# Editing a nanobody against ribonuclease P protein component 2

The target is ribonuclease P protein component 2 from Candidatus Woesearchaeota.

Target sequence: MTHIKPLRPSLRERKRYVVFEVISRSGVRDVKAICKAIRAAFLEFAGRIGRAAASLHVMDKEFNEEKQRGIIRINHCFVDHLRASTTFIRKIGRTKVILKSVGVSGILKKARKRYFT

Starting nanobody, numbered sequentially: QVQLVESGGGLVQAGGSLRLSCAASGITLSSLHTGWYRQAPGKERELVAGILAGSGATYYADSVKGRFTISRDNAKNTVYLQMNSLKPEDTAVYYCAALPEDYSLDEYWGQGTQVTVSS

Predicted structure:
Amino acid sequence: MTHIKPLRPSLRERKRYVVFEVISRSGVRDVKAICKAIRAAFLEFAGRIGRAAASLHVMDKEFNEEKQRGIIRINHCFVDHLRASTTFIRKIGRTKVILKSVGVSGILKKARKRYFT
Amino acid sequence: QVQLVESGGGLVQAGGSLRLSCAASGITLSSLHTGWYRQAPGKERELVAGILAGSGATYYADSVKGRFTISRDNAKNTVYLQMNSLKPEDTAVYYCAALPEDYSLDEYWGQGTQVTVSS
Repeated sequence: MTHIKPLRPSLRERKRYVVFEVISRSGVRDVKAICKAIRAAFLEFAGRIGRAAASLHVMDKEFNEEKQRGIIRINHCFVDHLRASTTFIRKIGRTKVILKSVGVSGILKKARKRYFT
Repeated sequence: QVQLVESGGGLVQAGGSLRLSCAASGITLSSLHTGWYRQAPGKERELVAGILAGSGATYYADSVKGRFTISRDNAKNTVYLQMNSLKPEDTAVYYCAALPEDYSLDEYWGQGTQVTVSS
């Protein structure tokens, strides 16, 4: 092996769509608070440099209030880090919550079909 | 009755090491997520290290990676935090928490153990 080439951009920047469910007593409606909590928890474990590399995007317009489910787009290398970060979120505001990873997909359309319909 | 008891805190010089223990009774730690948290005076409590239920996958805050190691001894129902290369910035009260995935179950917190790192 005479040299190692960097990964092609498409492989290096592969995205995953992580579907999460917010479990709470009566449902959380404040989508901005949910997104803020996820970003803050992820920053705690990833730091500023890791946050940039992960390309974390909490897709607030995809949040379904009835199912209490949302979608996070993230670099594939950081899916497990995200799942750990969200496992340790225990409150949003004053509301006790548990965030569960419901599923992961490489394709947004499949994530919507499988977990929101 | 569920109880988490932290021990192993103390005063140590910078560069030194401490091993914290979180011994549980009334629950089985391997079936719960366990986190070590710390709170310095005037600061918010922060998660330092976590170990997941079942698999035992471990995660660390960026500030402690490479220096701290979380582990679980299922036979002793105890979770440990090995803290090496300690810095004055690591000075805090350290708490163990047992965190269920079942919403109907309570979280459990220890009373905390003081870690003080002198320069």

Every structure and binding outcome here is computed rather than measured.

## D102→S

D102, in the binder's CDR3, only grazes target I98. With serine there, the mutant is predicted to fall far behind the parent, which for now is the starting nanobody. No reliable pose emerges. So slight a contact doesn't explain the loss, though the aspartate may help shape the loop.

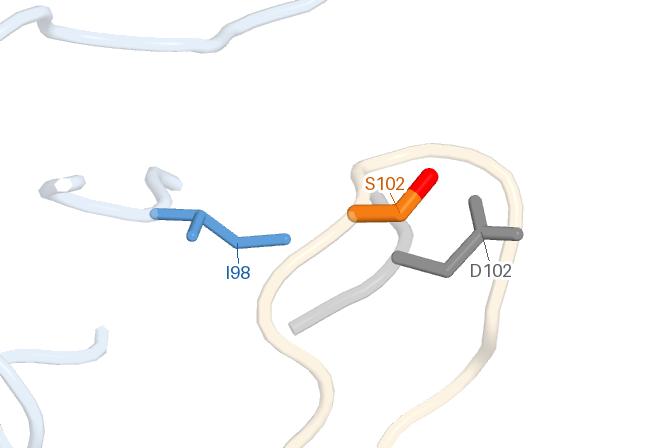
D102→S beside target I98, with the old side chain gray, the new one orange and target residues blue. Each close-up shows one of several predicted models, with close polar atoms joined by dashes; the text counts only contacts that most of the models share.

## Y59→I and L99→A

Binder Y59, in CDR2, rests on target F45, H81 and A84, while L99, in CDR3, lies against target F88 and R90. Together the edits make the modelled binder much less sticky, and it has no dependable pose. Both side chains shrink, possibly giving up nonpolar contact, but their effects can't be separated.

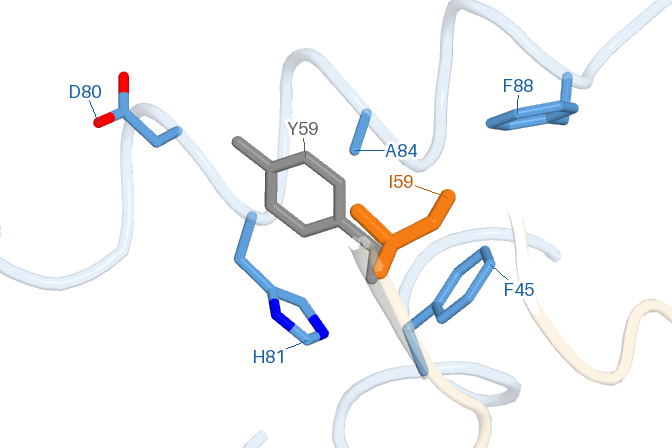
Y59→I, overlaid on the parent's pose, with target F45, D80, H81, A84 and F88.

## Y59→L and L99→F

The same binder residues change: Y59, on target F45, H81 and A84, and L99, on target F88 and R90. With this pair, binding is likely to be better, and the mutant becomes the parent.

L59 keeps target F45 and A84, leaves H81, and reaches S85 and F88. F99 keeps the old leucine's partners. Elsewhere, binder D62 gains a salt bridge to target R51, and CDR3 trades some hydrogen bonds for packing on target V97 and K100. A closer nonpolar fit around F88 is a plausible reason, though neither edit can take the credit alone.

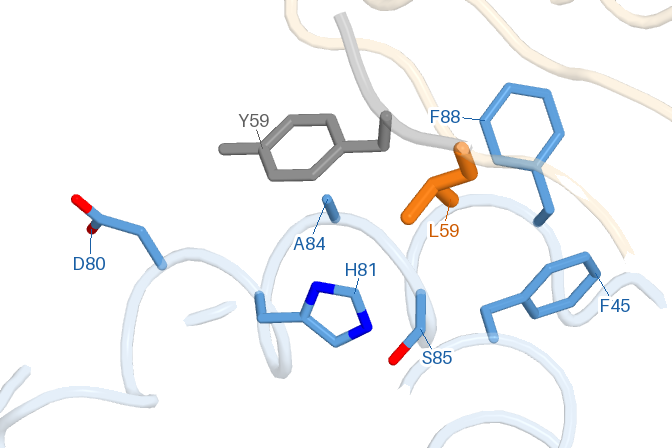
Y59→L among target F45, D80, H81, A84, S85 and F88.

## Y103→K and E107→V

In CDR3, Y103 sits against target I23, I98 and K100, and E107 forms a salt bridge with target R90. The predicted effect of these edits is to weaken binding.

K103 only brushes the two isoleucines, V107 hardly reaches R90, and binder D62 loses its salt bridge too. The pair removes an aromatic surface and a complementary charge, and either could matter.

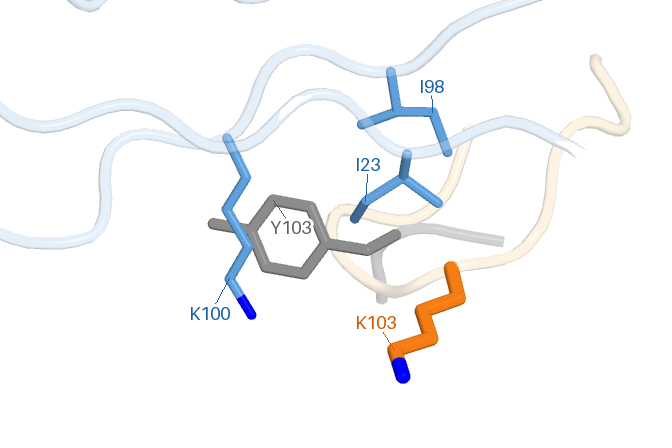
Y103→K near target I23, I98 and K100.

## A57→S

A57, in CDR2, has no lasting contact with the target. Between parent and mutant, the prediction finds about the same binding, so alanine stays. Serine makes no steady contact either, which is probably why its small hydroxyl matters so little.

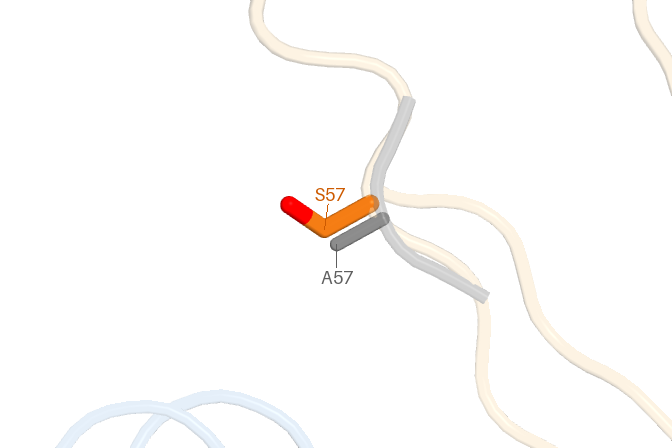
A57→S, with no target residue near enough to draw.

## E107→P

Binder E107 lies along target R90 and pairs with its charge. Of the two designs, the parent is the better predicted binder by a wide margin. The mutant has no trustworthy pose. Proline removes the charge and also restricts the backbone, so it may distort CDR3 as well as breaking the salt bridge.

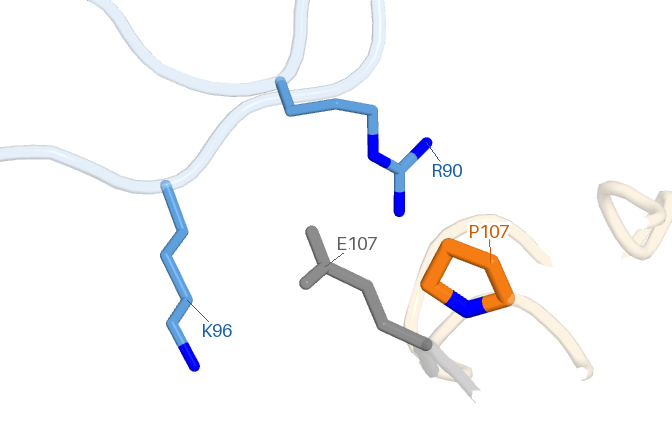
E107→P with target R90 and K96.

## G50→K

G50, in CDR2, makes glancing contact with target F88. The lysine mutant should come out far behind the parent. It cannot be placed on the target with confidence. Glycine probably leaves room for the F88 ring, and a long, charged side chain would crowd that space.

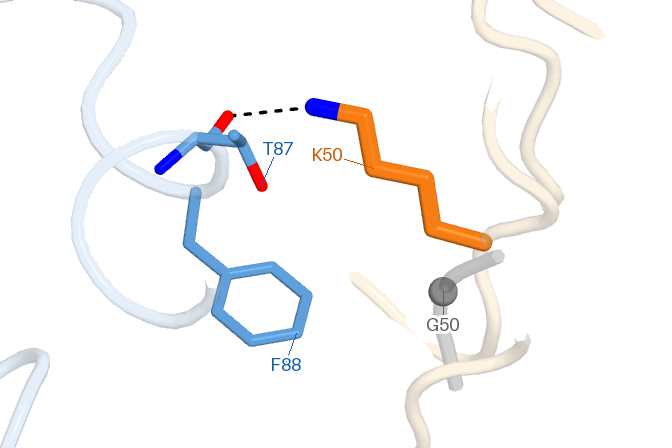
G50→K next to target T87 and F88.

## G35→D

G35, in CDR1, also just skims target F88. Aspartate here leaves the binder much less sticky in the model.

D35 does form a salt bridge with target R90, but the pose shifts. Binder L47 comes off target F45, and L59 comes off target A84 and S85. New CDR3 contacts with target I23 and K96 apparently don't compensate. A salt bridge can be a poor trade if making it displaces nonpolar packing.

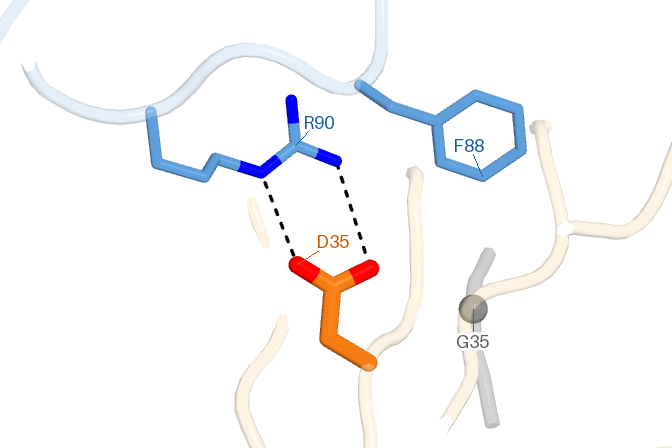
G35→D with target F88 and R90.

## S104→K

S104, in CDR3, is in light contact with target R90 and I98. With lysine, binding is expected to be poorer.

K104 reaches those residues no better, and binder D62 loses its salt bridge to target R51. An extra positive charge near R90 may be unwelcome, although the local contacts don't settle the cause.

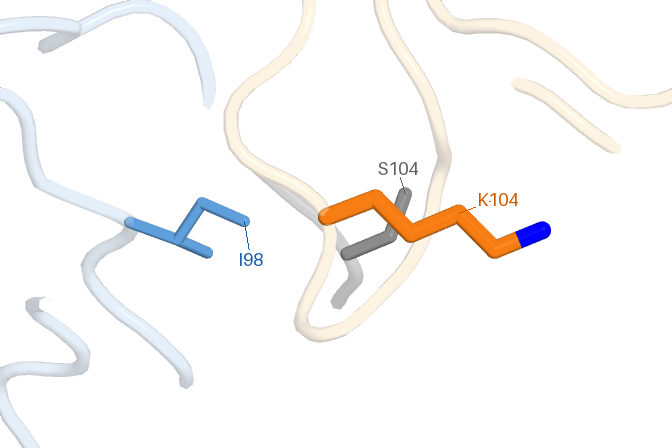
S104→K beside target I98.

## Y103→Q and S104→M

Binder Y103 covers target I23, I98 and K100, while S104 grazes target R90 and I98. The two edits together weaken predicted binding.

Both new side chains merely brush I98, and binder D106 loses its backbone hydrogen bond to R90. Both mutants that replace Y103 lose its packing and fare worse, which suggests the ring is useful, but each carries a second edit.

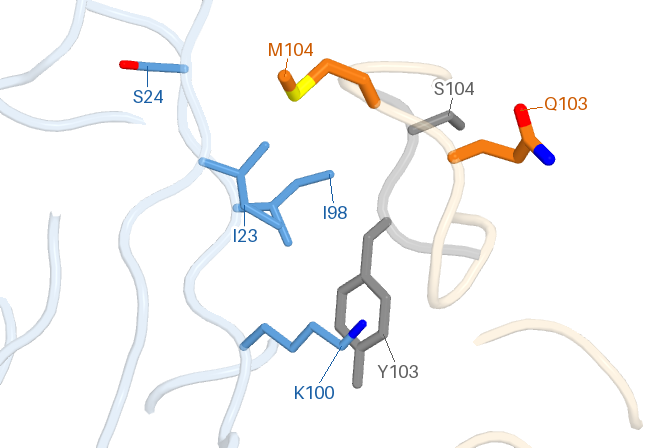
Y103→Q and S104→M with target I23, S24, I98 and K100.

## L52→N

L52, in CDR2, nestles against target A84, T87 and F88. The mutant is modelled to associate less readily than the parent.

N52 keeps A84 and hydrogen-bonds to T87, but no longer packs against T87 or F88. Asparagine is close to leucine in size, so the inference is that this spot values a nonpolar surface above a hydrogen bond.

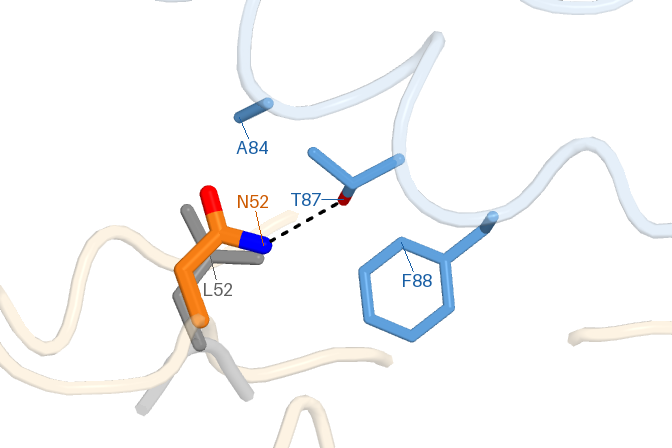
L52→N against target A84, T87 and F88.

## T34→S and L52→K

T34, in CDR1, is at the fringe of target F88, and binder L52 contacts target A84, T87 and F88. In this comparison the prediction favors the parent by a long way.

S34 still grazes F88, but K52 holds only A84. Binder L59 also slips off F88, and both the D62 salt bridge and the D106 backbone hydrogen bond disappear. This fits a need for a nonpolar residue at 52, though T34→S may contribute.

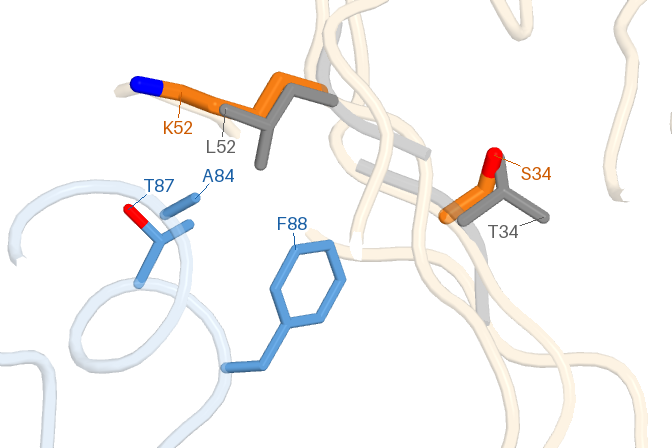
L52→K and T34→S with target A84, T87 and F88.

## L59→F and S104→W

Binder L59 touches target F45, A84, S85 and F88, and S104 sits loosely by target R90 and I98. The double mutant is expected to finish behind the parent.

F59 keeps only F45 and A84, while W104 finds target R25. Binder L52 loses target A84, Y103 loses target K100, and the D62 salt bridge breaks. The added bulk seems to disturb existing contacts, but either ring could be responsible.

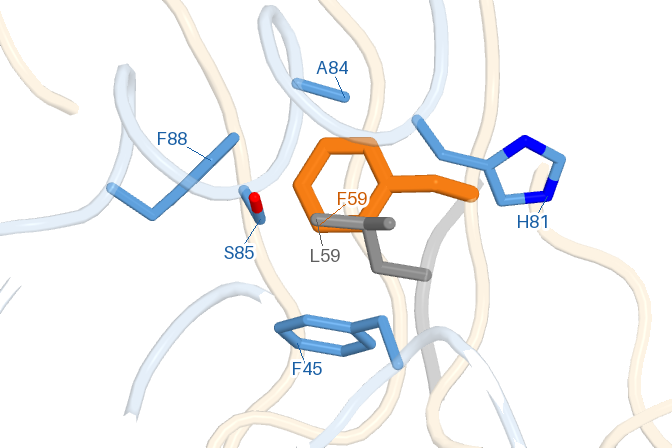
L59→F among target F45, H81, A84, S85 and F88.

## L59→Y and L105→A

Binder L59, on target F45, A84, S85 and F88, reverts to tyrosine. L105, in CDR3, lies across target R25, K96, V97 and I98. These edits make the binder far less sticky by prediction.

Y59 hydrogen-bonds to the backbone of target D80 and packs on D80 and H81, giving up S85 and F88. A105 has no steady contact, and binder D62, Y103 and D106 each lose an interaction. Packing is lost at two separate places, so both edits may share the blame.

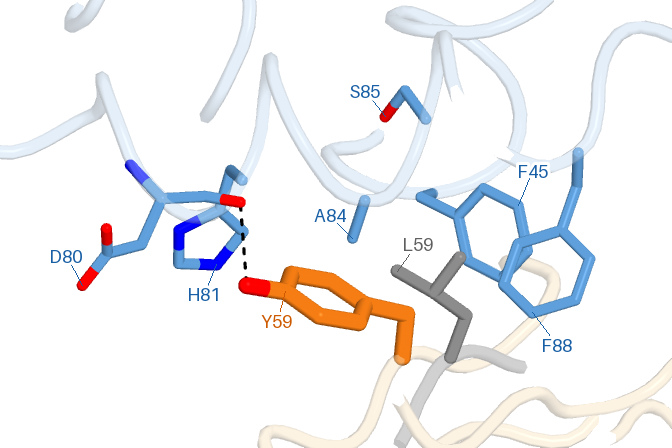
L59→Y with target F45, D80, H81, A84, S85 and F88.

## L59→W

Here binder L59, with its contacts to target F45, A84, S85 and F88, is edited alone. Binding is likely to be much poorer.

Like tyrosine, W59 lies toward target D80 and H81 and hydrogen-bonds to the D80 backbone. The D62 salt bridge is lost again. All three aromatics tried here miss S85 and F88, suggesting that leucine's shape suits this site better than a flat ring does.

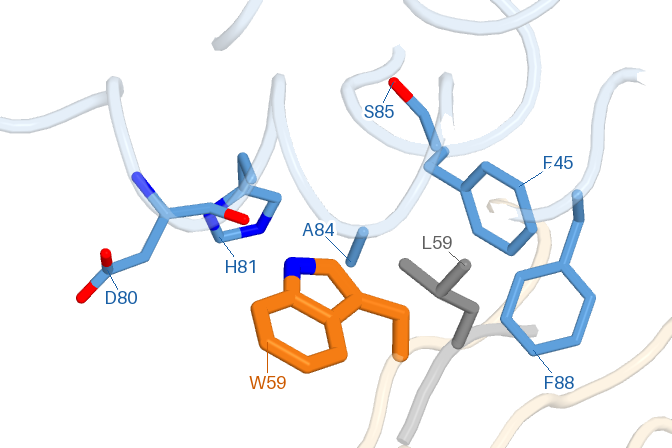
L59→W with target F45, D80, H81, A84, S85 and F88.

## L32→S

L32, in CDR1, makes no persistent contact with the target. Serine strengthens predicted binding, and this mutant becomes the parent.

S32 makes no steady contact either. The one addition is that binder E46 sits near the like-charged target E44, as it does in several weaker mutants. The contacts don't explain the gain, which might come from a change in how CDR1 settles.

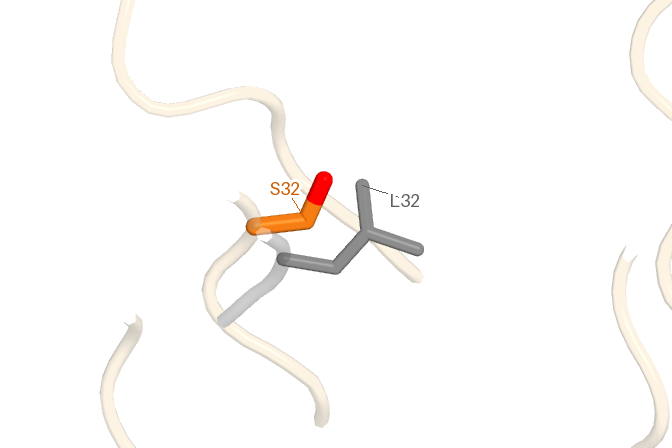
L32→S, with no target residue close enough to show.

## What this target wants from a binder

The best design carries L32→S, Y59→L and L99→F. It has a confidently modelled pose and is predicted to bind far better than the starting nanobody.

Final sequence: QVQLVESGGGLVQAGGSLRLSCAASGITLSSSHTGWYRQAPGKERELVAGILAGSGATLYADSVKGRFTISRDNAKNTVYLQMNSLKPEDTAVYYCAAFPEDYSLDEYWGQGTQVTVSS

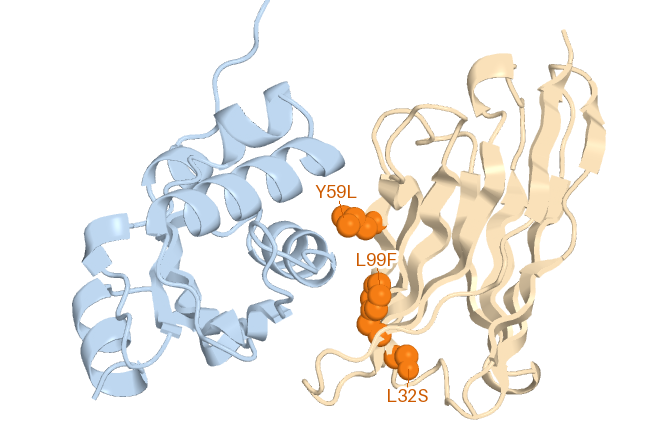
The final complex, with the target pale blue, the binder pale orange and the side chains that differ from the start as orange spheres.

The predictions favor a close, mostly nonpolar fit on the target's helical surface around F45, A84, T87 and F88. Binder H33, L47, L52, L59 and F99 all meet F88, while A61 and K65 add contacts with F45. Leucine is the best residue tried at both 52 and 59. Phenylalanine suits 99, although it was only introduced alongside L59. The glycines at 35 and 50 appear to leave necessary room.

In CDR3, the predictions favor an aromatic Y103 and a nonpolar L105 against the target strands carrying I23 and I98, on evidence from paired edits. Target R90 is served by an acidic E107 and the backbone of D106. Binder D102, S104 and S32 are also preferred, despite having little or no contact.

The edits to avoid, according to the predictions, are charged side chains crowded against target F88, polar residues at binder position 52, large rings at 59 and proline at 107. In these models, a new hydrogen bond or salt bridge does not make up for lost nonpolar packing.